Researcher: The target is an archaeal DUF2110 family protein: MENVYYFEEKERKDVIKILESEQDDFFKRMGFTVRESDLLGSVRKGYFLYLKANSEELDRAEKKLEGLALKKLMGEEKKIISAAFAREEENAACGMGMIFG

The starting nanobody, numbered sequentially rather than by an antibody scheme, is: EVQLVESGGGLVQPGGSLRLSCAASGFDFDFYYMSWVRQAPGKGLEWVATIGLDSDNKDYVDSVKGRFTISRDNAKKSLYLQMNSLRAEDTAVYYCAKGGHLSGTILSRGQGTLVTVSS

The predicted pose of the binder on its target:
């Protein structure tokens, strides 16, 4: 299952502080991907955070992110951006060298 | 238990200044964006300012830009709002709030402190 969040450049330091916390390795163990939004073909200016896990892990992740200024993507926008992340993973696994960042 | 206790409100003349404080406890203050929101008599809640985890990440409603300064002290688990050049339209109950403006979510707030700007 997947959750996708958007955040602006000014939020980036704070988002990374949570994702790479030395006190809490939850996101390091779960894994996450951050990419600039325009590199994924979005008109938004900023970044996407992509999480792929089971529903219980995604709910815990969302609780840990609740203090930040993230916007959770829903519906068609979520599907489009999730597909872009999936293509990036597929291309990296095939060794094609095509990456969005 | 999350507790947010606001202080520093009072009666002040137009053009005056006040400094609001908020003492926070019961949560990991350092990892939450913090906000000030206000409610004028007979009106709904209005967002005023938000500060991120890094004290350089601040955002303000247009009507207070250049007059109000949000700040935080993570060692003291405290949030502040310096209000300068106060106007009658700033009269409101001011609330310290856990959470950021962009999420549209006020996670928790205190009981508020009244600011009255009147001649």
């Amino acid at each position: 299952m997947e959750n996708v969040y958007y955040f602006e450049e000014k939020e980036r330091k704070d988002v990374i502080k949570i994702l790479e916390s030395e006190q809490d390795d939850f996101f390091k163990r779960m894994g996450f991907t951050v990419r600039e939004s325009d590199l994924l073909g979005s008109v938004r200016k900023g970044y996407f955070l992509y999480l792929k896990a089971n529903s219980e892990e995604l709910d815990r992740a969302e609780k840990k992110l609740e203090g930040l200024a993230l916007k959770k993507l829903m519906g068609e926008e979520k599907k489009i951006i999730s597909a872009a992340f999936a293509r990036e993973e597929e291309n990296a696994a095939c060794g094609m060298g095509m990456i969005f960042g | 238990e999350v507790q947010l206790v606001e202080s520093g409100g009072g009666l002040v003349q137009p053009g005056g200044s006040l400094r609001l404080s908020c003492a926070a406890s019961g949560f990991d203050f350092d990892f939450y964006y913090m906000s000030w929101v206000r409610q004028a008599p007979g009106k709904g809640l209005e967002w005023v300012a938000t500060i991120g985890l890094d004290s350089d990440n601040k955002d303000y409603v247009d009507s207070v830009k250049g007059r109000f300064t949000i700040s935080r002290d993570n060692a003291k688990k405290s949030l502040y709002l310096q209000m300068n050049s106060l106007r009658a339209e700033d009269t409101a109950v001011y609330y310290c709030a856990k959470g950021g403006h962009l999420s549209g979510t006020i996670l928790s707030r205190g009981q508020g402190t009244l600011v009255t700007v009147s001649s």

Modeller: All structures and binding outcomes here come from computed models of the interface, not from measurements.

Researcher: Would D54T+L107Y hurt the binder's grip on the target?

Modeller: Yes, predicted binding weakens sharply. In the starting design, our baseline, binder D54 grazes target K13 and D14, while L107 rests against target E66. The variant has no reliable pose, and neither swap can be blamed alone.

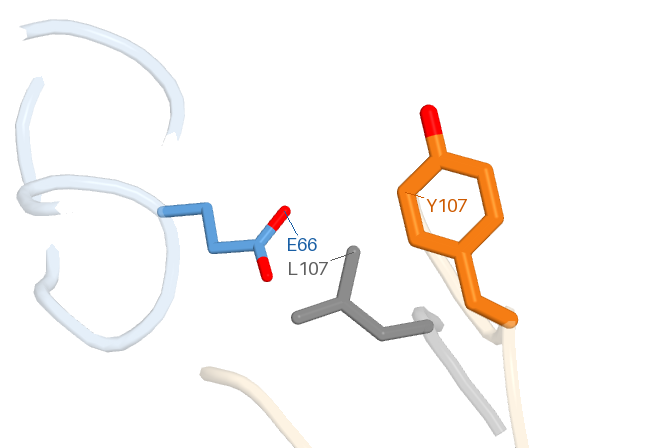
L107Y near target E66, overlaid on the baseline pose, with the old side chain gray, the new one orange and target residues blue. Dashes in these pictures mark polar contacts in a single prediction; the description keeps to bonds found in a majority of the models.

Researcher: Is Y33F+D54E predicted to bind more strongly?

Modeller: No, it appears far weaker, with no dependable placement. Binder Y33 hydrogen-bonds to target E11 and D14 and lies against the G67 to A69 loop. Phenylalanine lacks its hydroxyl, a plausible cost, though D54E may contribute.

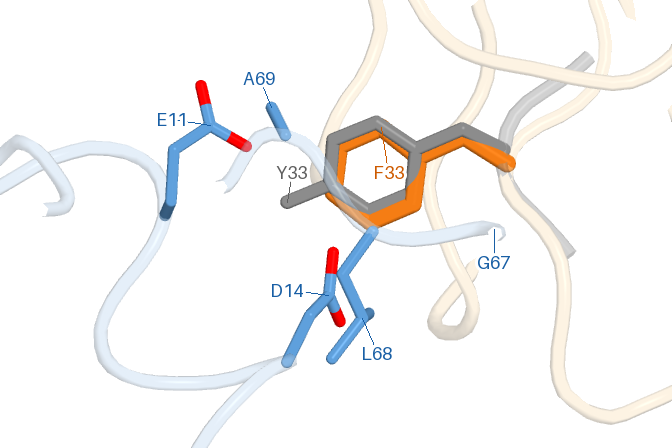
Y33F with target E11, D14, G67, L68 and A69.

Researcher: Following K98R, how does the binder compare with the baseline?

Modeller: It is predicted to bind worse. Binder K98, in CDR3, only brushes target E66, and arginine keeps the positive charge. The new pose is uncertain, and the contacts don't explain the loss.

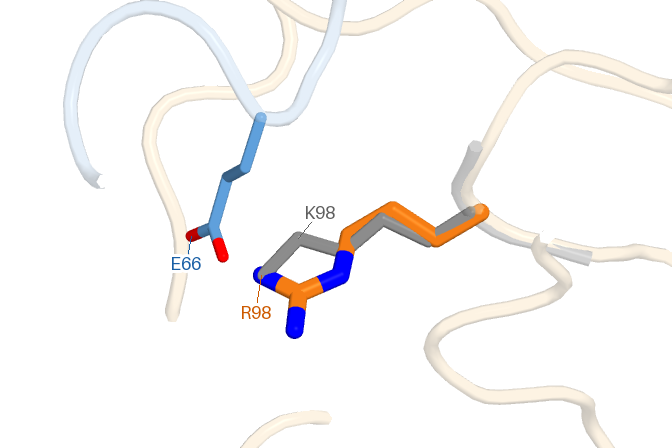
K98R with target E66.

Researcher: Evaluate the effect of Y33K on affinity.

Modeller: Computed affinity falls steeply, and no clear pose emerges. Lysine might seem suited to the target's acidic E11 and D14, but charge apparently cannot replace this CDR1 tyrosine's combination of ring packing and hydrogen bonding.

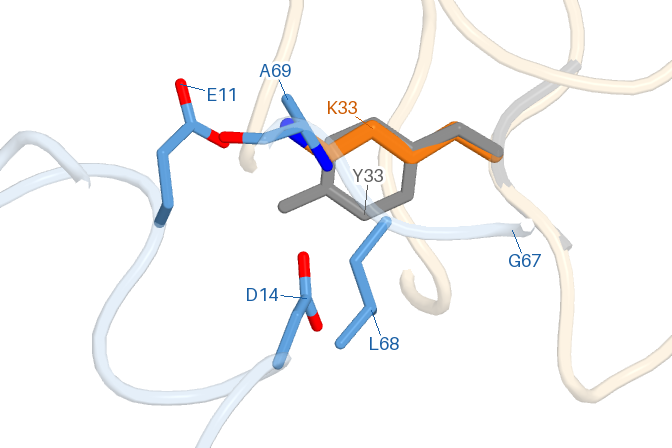
Y33K overlaid on the baseline pose, with target E11, D14 and G67 to A69.

Researcher: Does D54R+N57H undermine what the baseline does well?

Modeller: Yes, predicted binding suffers badly. Binder N57, in CDR2, hydrogen-bonds to target E11, D14 and the K10 backbone. Histidine may not fit that network, and arginine at 54 may repel target K13. With paired swaps and an unsettled pose, both remain guesses.

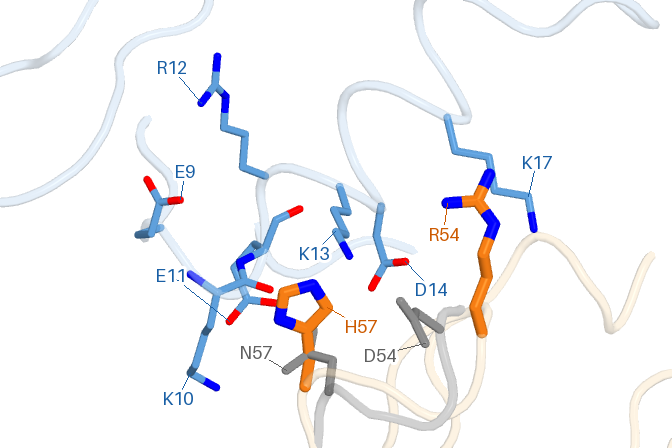
D54R+N57H overlaid on the baseline pose, with target E9 to D14 and K17.

Researcher: True or false: L107N would cost some binding.

Modeller: False; predicted binding is retained. Binder position 107 loses its contact with target E66, and binder N57 loses its bond to the target's K10 backbone, so neither contact seems essential. With no gain, the baseline stays.

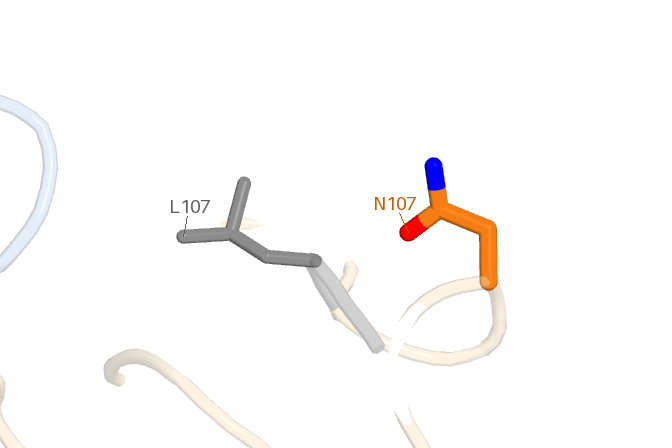
L107N with the old binder laid onto the new pose and no target residue near enough to draw.

Researcher: Would G100S hurt the binder's grip?

Modeller: No, it is predicted to improve it. This CDR3 glycine makes no consistent contact, whereas serine just reaches target A69, and binder N57 gains a hydrogen bond to target K10. Serine may also steady the loop by restricting its backbone. G100S joins the baseline.

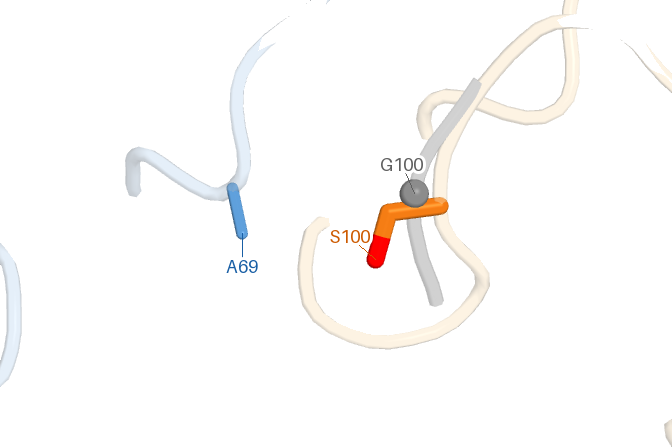
G100S with target A69.

Researcher: Is L53R predicted to bind more strongly?

Modeller: No, it appears weaker, and its placement is unclear. Binder L53, in CDR2, nestles against target D14, I18 and L68, with a backbone hydrogen bond to D14. A long, charged arginine probably suits that partly hydrophobic patch poorly.

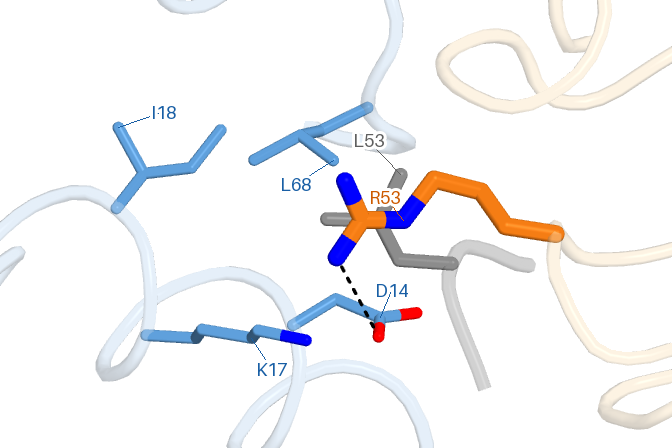
L53R with target D14, K17, I18 and L68.

Researcher: Following L53Y+D54Q, how does the binder compare?

Modeller: Modelled binding is far worse, with no trustworthy pose. In this baseline, binder D54 forms a salt bridge with target K13, which neutral glutamine cannot keep. Tyrosine may also crowd leucine's spot beside target I18 and L68. Either could matter.

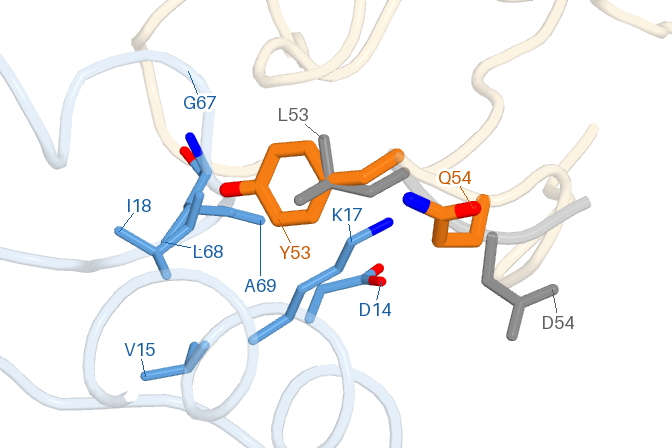
L53Y+D54Q overlaid on the baseline pose, with target residues including D14, K17, I18 and L68.

Researcher: What does N57S do to affinity?

Modeller: Predicted affinity drops greatly. The baseline's N57 hydrogen-bonds to target K10, E11 and D14. The variant's contacts are uncertain, but serine is probably too short to stand in for an amide that both donates and accepts hydrogen bonds.

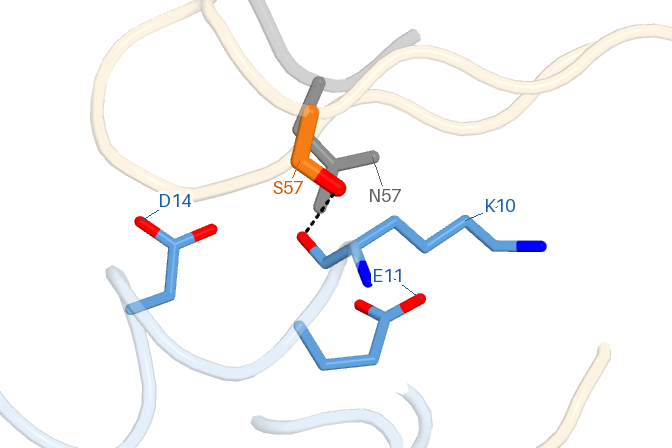
N57S with target K10, E11 and D14.

Researcher: Does Y33R+L107I undermine the baseline?

Modeller: Yes, severely, according to the prediction, which yields no firm pose. Arginine removes the binder's ring from against target G67 to A69, while isoleucine is a mild change beside target E66. The Y33K and L107N results make Y33R the likelier cause, though it isn't isolated here.

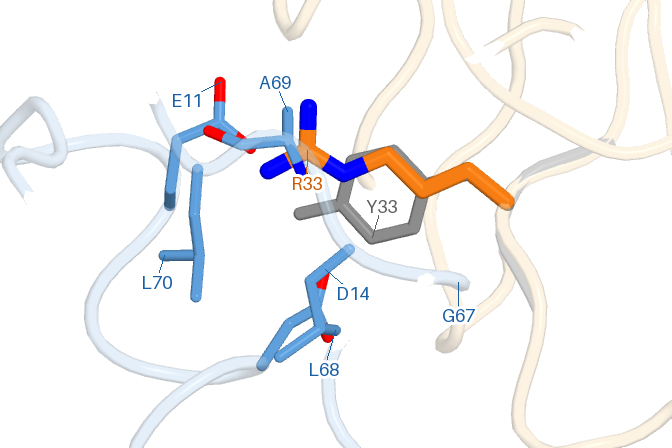
Y33R overlaid on the baseline pose, with target E11, D14 and G67 to L70.

Researcher: True or false: Y33F+L53F would cost some binding.

Modeller: True, much of the predicted binding is lost, and the binder cannot be placed reliably. The pair removes the hydroxyl facing target E11 and D14 and adds bulk near target I18 and L68. Their effects can't be separated.

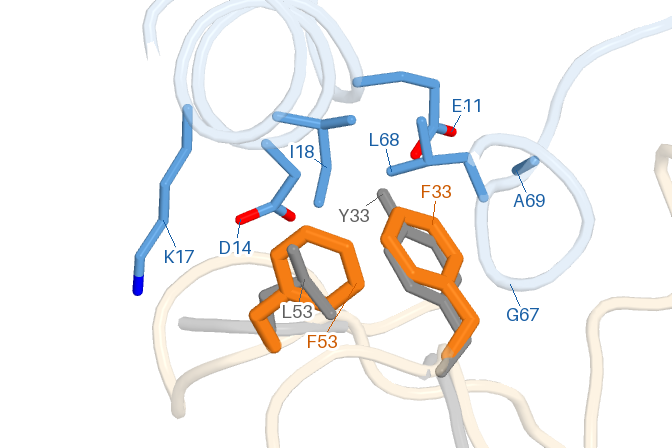
Y33F+L53F with target E11, D14, K17, I18 and G67 to A69.

Researcher: Would Y32R+L107G hurt the grip?

Modeller: Yes, it is expected to weaken greatly. Binder Y32, in CDR1, hydrogen-bonds to target E66 and lies against E66 and G67, while binder L107 also touches E66. Replacing both may strip packing from this patch, although the resulting pose is unclear.

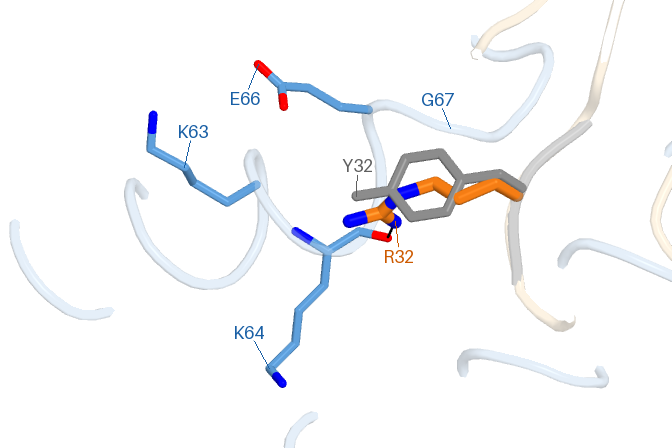
Y32R with target K63, K64, E66 and G67.

Researcher: Is S55N+L102I predicted to bind more strongly?

Modeller: Yes, it appears much stronger. Binder position 55 has no lasting target contact before or after, and I102 sits against target A69 as leucine does. Elsewhere, binder D56 gains a salt bridge with target K13, while N57 loses its bond to target D14. A subtle CDR2 adjustment or a better fit of the beta-branched isoleucine could be responsible, but neither swap earns the credit alone. Both enter the baseline.

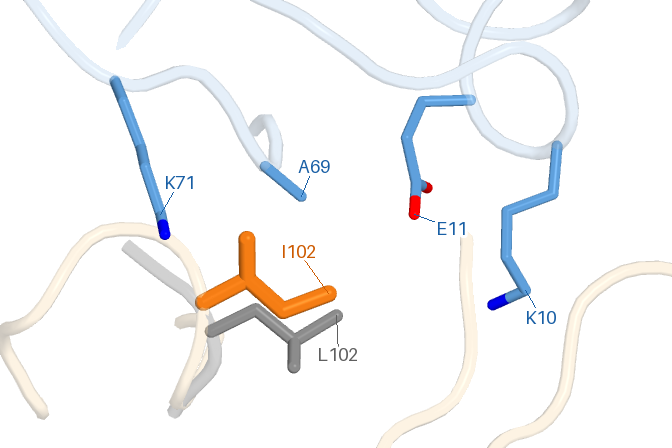
L102I with target K10, E11, A69 and K71.

Researcher: Following F31V, how does the binder compare with that baseline?

Modeller: It is predicted to bind better. Both phenylalanine and valine at this CDR1 position rest on target I18. The smaller hydrophobic side chain may fit more easily, though the unchanged contacts don't explain the gain. F31V is carried forward.

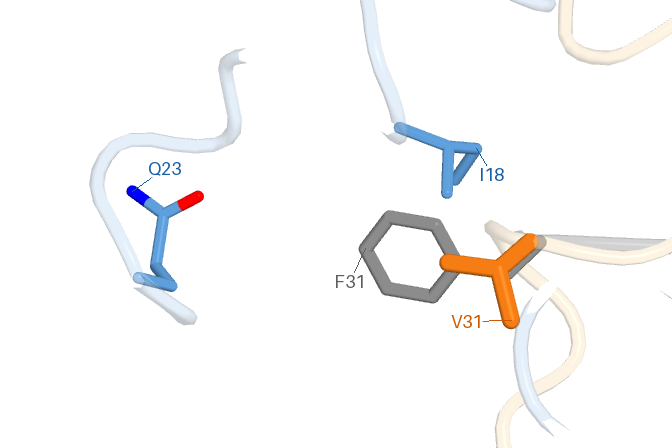
F31V with target I18 and Q23.

Researcher: Evaluate the effect of Y33R+N57I on affinity.

Modeller: Computed affinity decreases sharply, leaving no convincing pose. Binder N57 now bonds to target K10 and E11, which isoleucine's side chain cannot do, and Y33R removes the tyrosine that also holds E11. Both losses plausibly count.

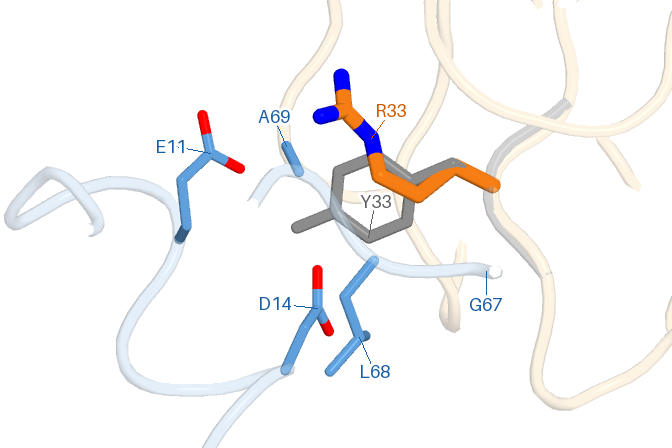
Y33R overlaid on the baseline pose, with target E11, D14 and G67 to A69.

Researcher: Does L107G alone undermine the baseline?

Modeller: No, it keeps pace in predicted binding, despite giving up contact with target E66. That points to Y32R as the main problem in Y32R+L107G, although the baseline has since changed. L107 stays.

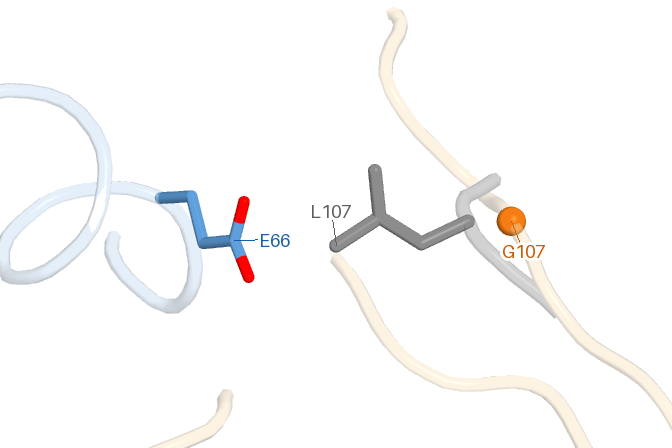
L107G with target E66.

Researcher: True or false: Y33K+N57L would cost some binding.

Modeller: True, the predicted loss is large and the pose indeterminate. Y33K is already damaging alone. Leucine resembles asparagine in size but lacks the amide for bonding to target K10 and E11, which may add to the harm.

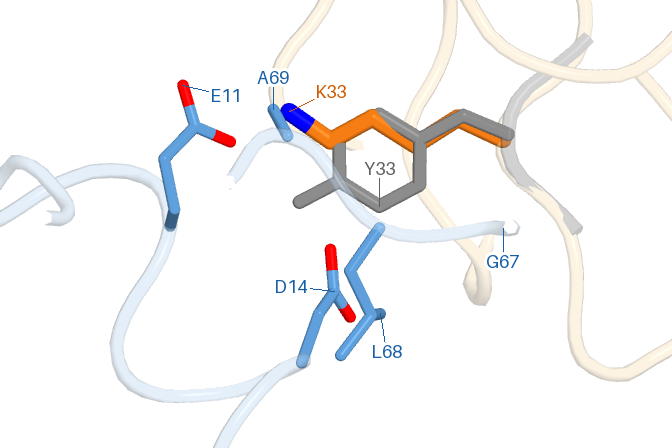
Y33K overlaid on the baseline pose, with target E11, D14 and G67 to A69.

Researcher: Which design comes out best overall?

Modeller: The one carrying F31V+S55N+G100S+L102I, predicted to bind far better than the start, with a confidently modelled interface: EVQLVESGGGLVQPGGSLRLSCAASGFDFDVYYMSWVRQAPGKGLEWVATIGLDNDNKDYVDSVKGRFTISRDNAKKSLYLQMNSLRAEDTAVYYCAKGSHISGTILSRGQGTLVTVSS

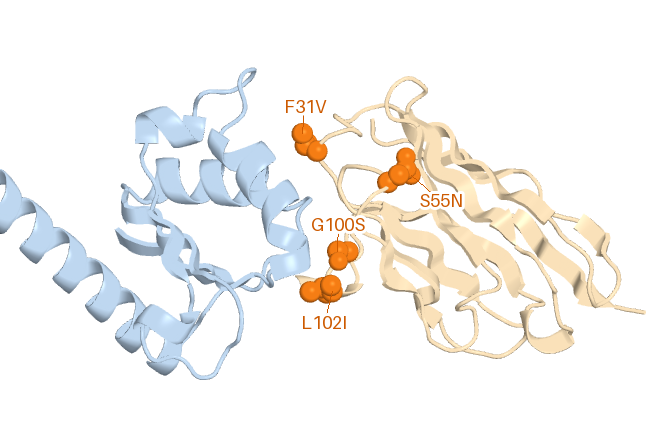
The final complex, with the target pale blue, the binder pale orange and side chains that differ from the start as orange spheres.

Researcher: What does this target want from a binder?

Modeller: The predictions favor a binder that spans the target's helical face from K10 to I18 and the stretch from E66 to A69. Tyrosine at binder position 33 links the two, hydrogen-bonding to target E11 and D14, packing against the loop and pairing backbone to backbone with G67. Asparagine at 57 supplies an amide for target K10 and E11, and tyrosine at 32 holds target E66.

Around these, the predictions favor modest aliphatic side chains: binder L53 against target I18 and L68, V31 against I18, and I102 against A69, which the small S100 also touches. I102 is supported only together with N55. Acidic binder residues at 54 and 56 pair with target K13, although D54 also sits near the like charge of target D14. Binder position 107 is forgiving, accepting asparagine or glycine.

In the binder, the predictions argue against lysine at 33, serine at 57 and arginine at 53 or 98. Arginine at 32, aromatics at 53, replacements of D54 and the other swaps tried at 33 and 57 also look unfavorable, but that evidence comes only from paired swaps.